The target was AhpD, a bacterial alkyl hydroperoxide reductase. Its binding site spanned several helices and the loops beside them, and a minibinder of 82 residues lay against it using its second and third helices.

Target sequence: MFDRLHEARSTTIARDLKLNLKRIVTEGALAPEESLFALLATATSTEDRELIALARTELKKRDATQEQIQEAAESAAIMAMLNTYYRFKHMVGKDDYSTAGLRMTSLARPVLGKERFEMLAFAVSVLNGCQSCVGSHEQALREAGVSVDKIHDLARLASVVKALRALETSSDAQ

Starting binder: GLSEEEFERRFAILMEEFFEMIEDFEEEKGEELSDEDLKDIKDLVYFLFKMDFQNQLTEEEFEELKEQLKEEVLAILEAMNQ

All structures and binding outcomes described here were computed, and none was measured. Each candidate carried mutations in the binder and was compared with the incumbent, the best design up to that point.

The first candidate was Met51Arg/Leu65Tyr. Met51, in helix 2, had packed against target Tyr86, Ser132 and Cys133, and Leu65, in helix 3, against target Thr99. Computed binding went down. No reliable bound arrangement emerged, perhaps because a charged arginine suited the methionine's site poorly or because tyrosine crowded the threonine.

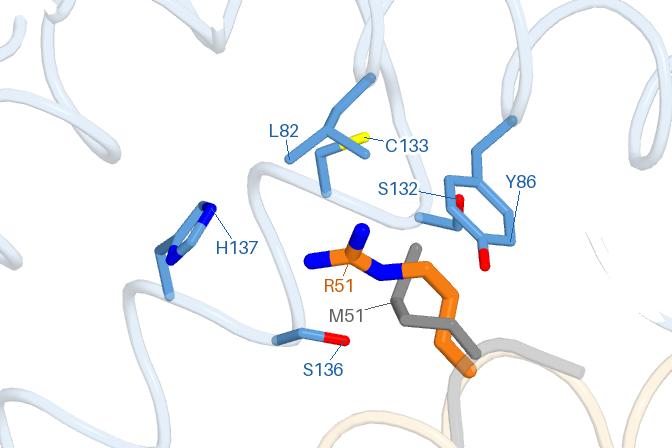
Met51Arg near target Tyr86, Ser132 and Cys133, with the old side chain in gray, the new one in orange and target residues in blue. Throughout, dashed lines are the polar contacts of just the one model drawn; the discussion ignores those that don't recur across predictions.

Phe47Met/Ala75Lys changed a helix 2 ring that rested on target Leu82, Ser136 and His137, and a small helix 3 residue against target Thr105. It ranked lower, and its placement on the target was uncertain. Methionine may have been a poor substitute for the broad, flat ring, or lysine may have needed more room than alanine.

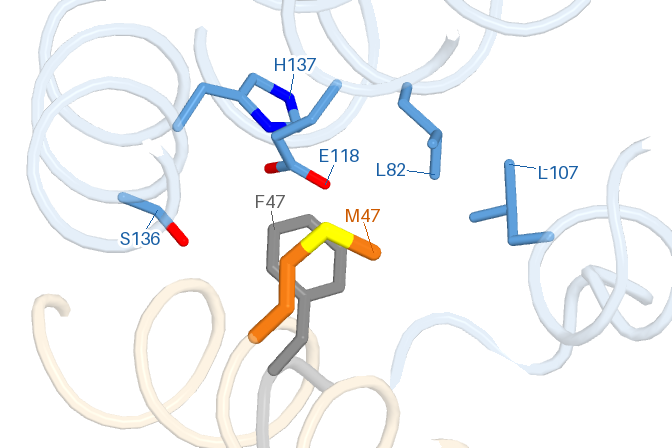
Phe47Met with target Leu82, Ser136 and His137.

Met51Glu/Glu64Asp again replaced the methionine beside target Tyr86 and Cys133, and shortened a helix 3 glutamate that hydrogen-bonded to target Ser98. The result was a predicted loss. The complex could not be modelled with confidence, but partly burying a carboxylate in place of methionine would plausibly have been costly.

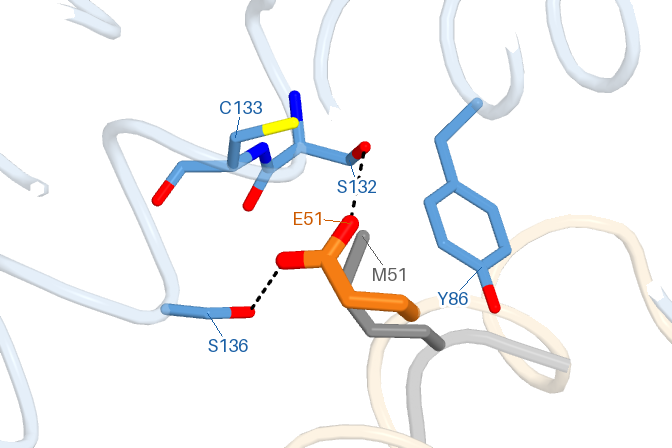
Met51Glu with target Tyr86, Ser132 and Cys133.

In Lys39Arg/Ile76Phe, the helix 2 lysine had sat near the like charge of target Lys114, and the helix 3 isoleucine had touched target Thr105 and Ala108. Predicted affinity stayed about level, and neither mutation was kept. Arg39 only grazed Lys114, while Phe76 lay against Ala108 and Arg109. Small gains and losses elsewhere, including a lost hydrogen bond from binder Lys50 to target Gln139, may have cancelled out.

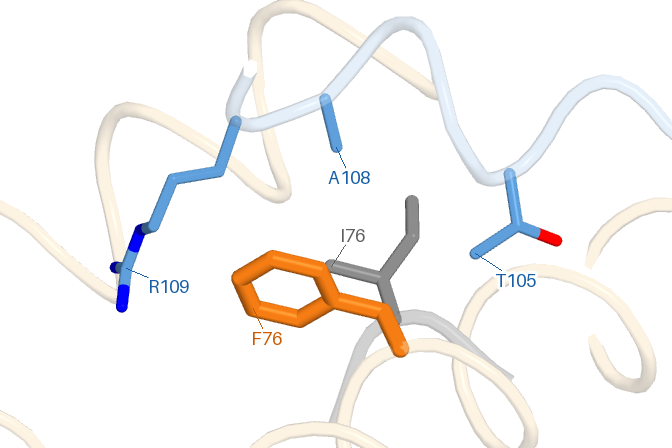
Ile76Phe with target Thr105, Ala108 and Arg109.

Tyr46Met/Phe47Met replaced adjacent rings in helix 2. Tyr46 had only brushed target Gln139, whereas Phe47 was set against target Leu82 and His137. This candidate scored below the incumbent and gave no dependable structure of the complex. Since both candidates with Phe47Met had lost ground, removal of that ring was the likelier cause, although it was never tested alone.

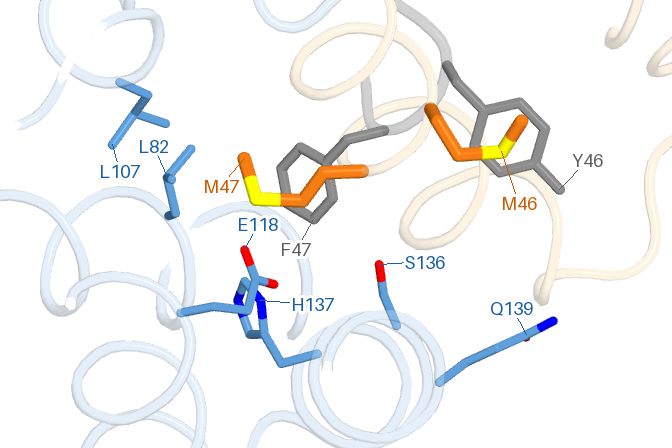
Tyr46Met/Phe47Met with target Leu82, His137 and Gln139.

Met51Trp/Glu61Asp enlarged the residue facing target Tyr86 and Cys133 and shortened a helix 3 side chain lying on target Ser98. Predicted affinity fell, again without a trustworthy binding geometry. Arginine, glutamate and tryptophan at position 51 had now all accompanied losses, suggesting a site that preferred a slender, uncharged chain.

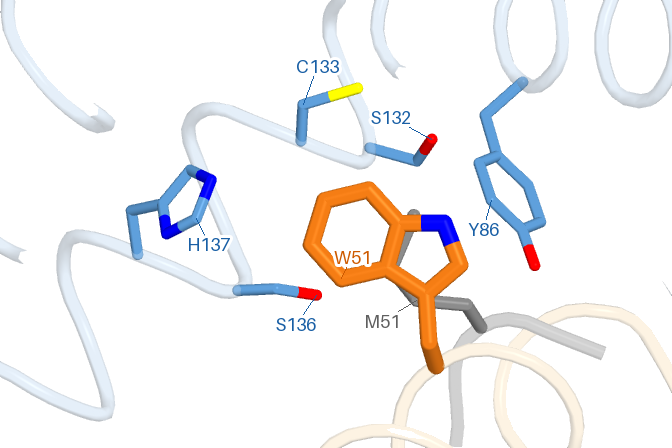
Met51Trp with target Tyr86, Ser132 and Cys133.

Next came Asn55Phe/Glu61Arg. Asn55, in helix 2, had made only glancing contact with target Gly93, Lys94 and Asp95, while Glu61 lay on target Ser98. Computed binding went up, and this became the incumbent. Phe55 packed against target Lys89 and His90, and Arg61 kept the Ser98 contact while hydrogen-bonding to the backbone of target Asp95 and Asp96. Either the added ring surface or the positive charge beside an acidic loop could have helped, evidently outweighing a lost salt bridge between binder Glu72 and target Arg103.

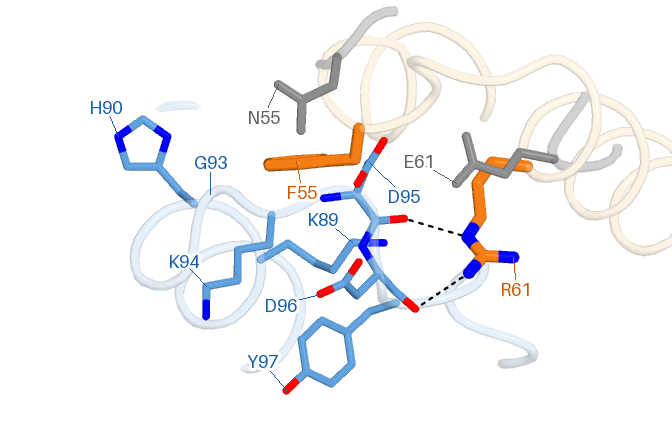
Asn55Phe/Glu61Arg with target Lys89, His90, Asp95 and Asp96.

Arg61Tyr/Gln68Glu exchanged that arginine, with its backbone bonds, and altered a helix 3 glutamine bonded to target Thr99 and the Gly101 backbone. It ranked higher, and both mutations were carried forward. Tyr61 hydrogen-bonded to target Lys89 and lay across Ser98 and Thr99. Glu68 preserved the glutamine's hydrogen bonds, and the salt bridge from binder Glu72 to target Arg103 returned. Tyrosine's combination of packing and bonding may have contributed, as may the extra negative charge near basic target residues.

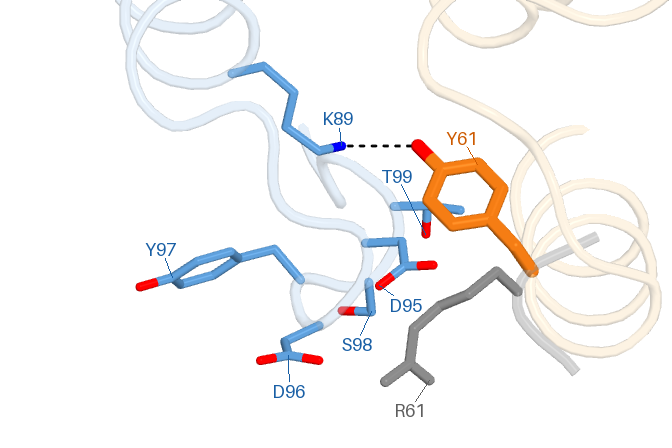
Arg61Tyr with target Lys89, Asp95, Ser98 and Thr99.

Lys39Asp/Ala75Lys reversed the charge near target Lys114 and lengthened an alanine that now just reached target Arg103 and Thr105. The predicted loss was large, and no convincing complex was obtained. Aspartate should have complemented Lys114, so suspicion fell on Ala75Lys, which had appeared in an earlier loss and could have brought bulk and positive charge too near Arg103.

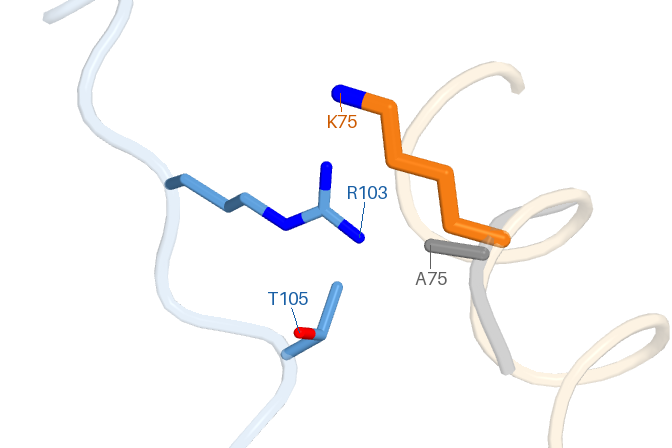
Ala75Lys with target Arg103 and Thr105.

Tyr46Leu/Glu64Asp changed residues that by then only skimmed the target, at Gln139 and at Ser98 and Thr99 respectively. Computed binding was essentially unchanged, and the incumbent stayed. Leu46 made no lasting contact, and Asp64 gained a hydrogen bond to target Ser98, while binder Lys50 lost its bond to target Gln139. The tolerance of Asp64 here pointed to Met51Glu as the more probable liability in their earlier pairing.

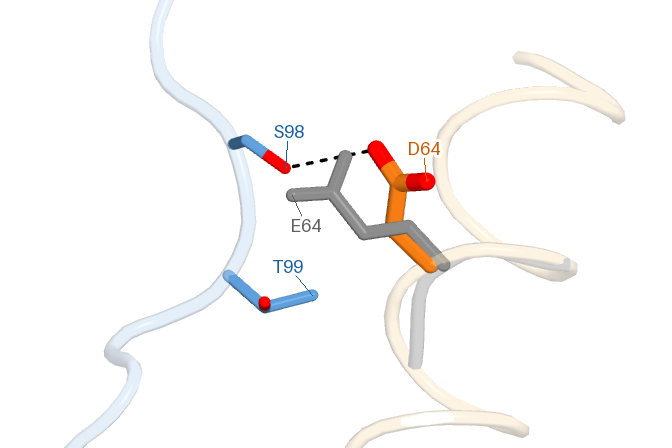
Glu64Asp with target Ser98 and Thr99.

Lys39Ser/Leu65Val removed the positive charge near target Lys114 and shortened the leucine on target Thr99. The pair scored below the incumbent. Ser39 hardly reached Lys114 and Val65 still touched Thr99, but binder Glu72 traded its hydrogen bond to target Thr105 for simple packing. These contacts did not clearly explain the loss, though valine's weaker preference for helices may have mattered.

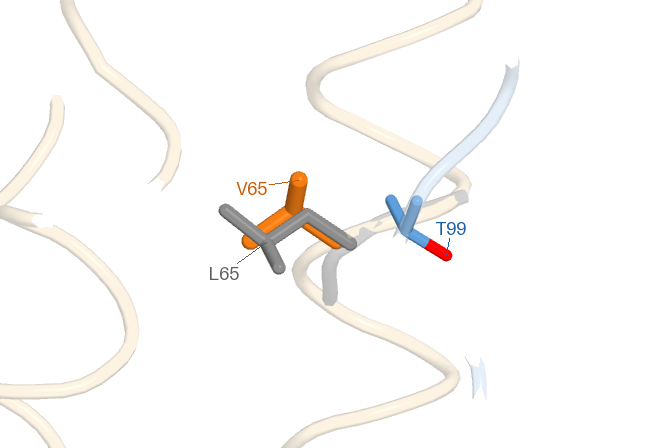
Leu65Val with target Thr99.

In Asp40Glu/Tyr61Gly, the helix 2 aspartate had formed salt bridges with target Arg109 and Lys114, and the tyrosine had engaged target Lys89, Ser98 and Thr99. Predicted affinity fell. Glu40 retained only the Arg109 bridge, and Gly61 had no stable contact. Binder Asp52 gained a bridge to Lys89, but this apparently could not offset the missing interactions or glycine's tendency to loosen a helix.

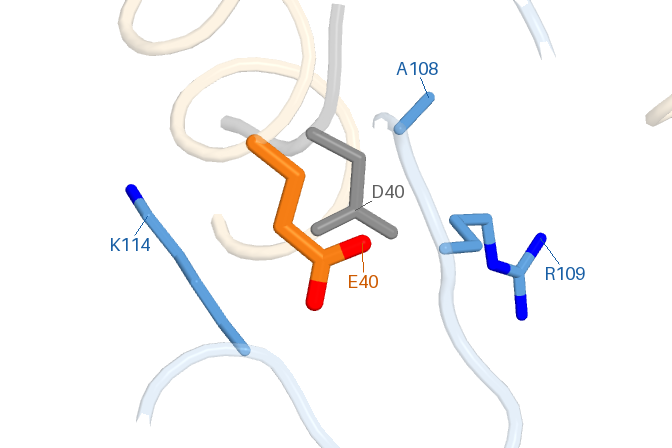
Asp40Glu with target Ala108, Arg109 and Lys114.

Ile76Leu/Ala79Glu altered helix 3, where Ile76 now rested only on target Ala108 and Ala79 had no persistent contact. A predicted gain made this the new incumbent. Leu76 reached target Thr105, Ala108 and Arg109, while Glu79 just touched Thr105, and binder Glu72 again lost its bridge to target Arg103. Leucine seemed to fit this surface better, though the added negative charge might also have helped.

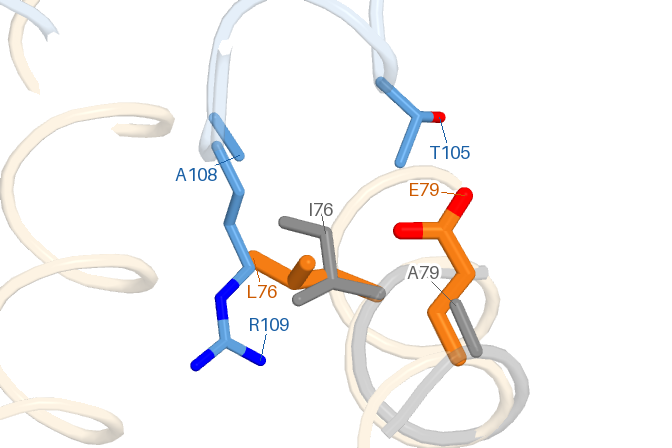
Ile76Leu/Ala79Glu with target Thr105, Ala108 and Arg109.

Gln56Val/Glu64Ala replaced a loop glutamine at the fringe of target Asp95 and the glutamate that skimmed target Ser98 and Thr99. Computed binding rose, and both were kept. Val56 made no steady contact and Ala64 remained marginal, so the contacts did not account for the gain. Alanine may have stabilized helix 3.

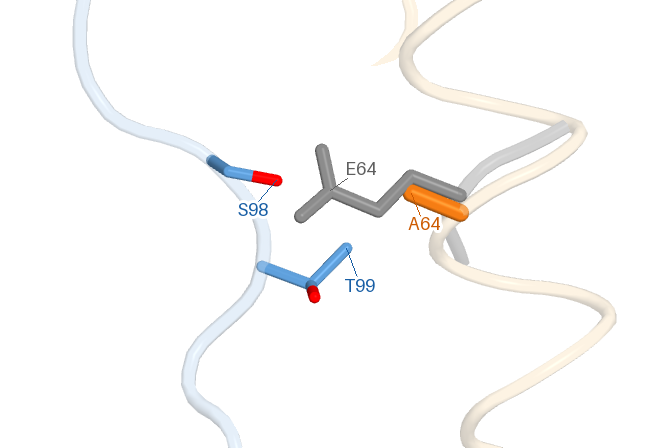
Glu64Ala with target Ser98 and Thr99.

Gln54Pro/Val73Ala changed a helix 2 glutamine that packed against and hydrogen-bonded to target His90, and a helix 3 valine with no regular target contact. It ranked lower. Pro54 kept the packing but lost the bond, and binder Glu72 and Leu76 gave up contacts around target Met104 and Thr105. Proline may have distorted its helix, or the smaller Ala73 may have left helix 3 less well supported.

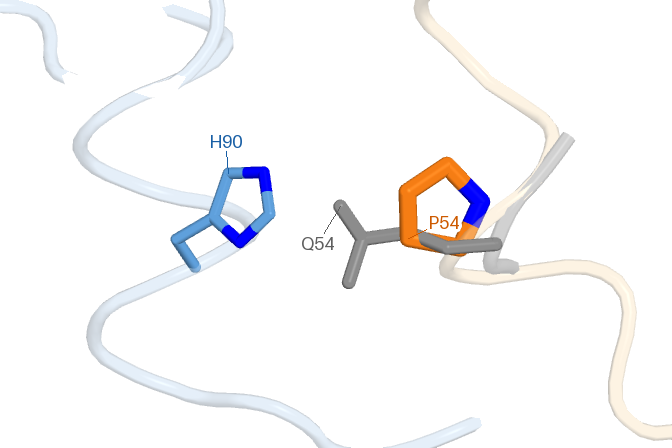
Gln54Pro with target His90.

The best design was therefore the one formed by Gln56Val/Glu64Ala. Relative to the start it carried Asn55Phe/Gln56Val/Glu61Tyr/Glu64Ala/Gln68Glu/Ile76Leu/Ala79Glu, and it ranked far higher in predicted binding, with a confidently modelled interface.

Final binder: GLSEEEFERRFAILMEEFFEMIEDFEEEKGEELSDEDLKDIKDLVYFLFKMDFQFVLTEEYFEALKEELKEEVLALLEEMNQ

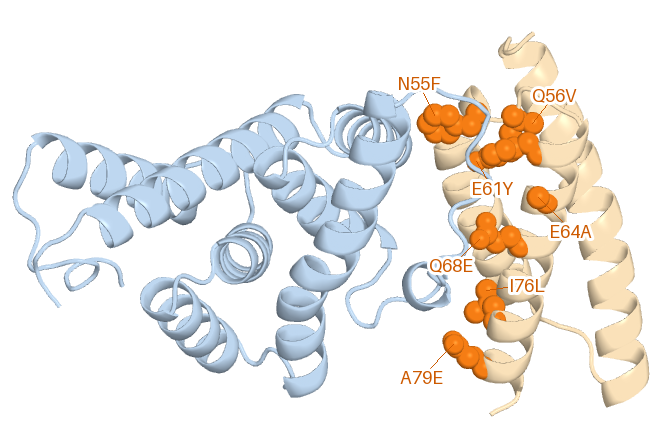
The final complex, with the target in pale blue, the binder in pale orange and side chains that differ from the start as orange spheres.

The predictions favored a nonpolar center on binder helix 2, with Phe47 against target Leu82, Leu107 and His137, Met51 against Tyr86 and Cys133, and Phe55 against Tyr86, Lys89 and His90. The untested Leu44 and Leu48 extended this surface. Around it, binder Asp37, Asp40 and Asp43 met the positive charges of target Arg109 and Lys114, while binder Asp52 and Gln54 hydrogen-bonded to target Tyr86 and His90. On helix 3, the favored design placed Tyr61 and Leu65 over target Thr99, glutamates at 68 and 72 as hydrogen-bond acceptors for the target stretch from Thr99 to Thr105, and Leu76 against target Ala108 and its neighbors.

Because mutations came in pairs, each individual preference remained an inference. With that caution, the predictions argued against charge or a bulky ring at binder position 51, loss of the ring at 47, lysine at 75, and proline or glycine at helical positions 54 and 61.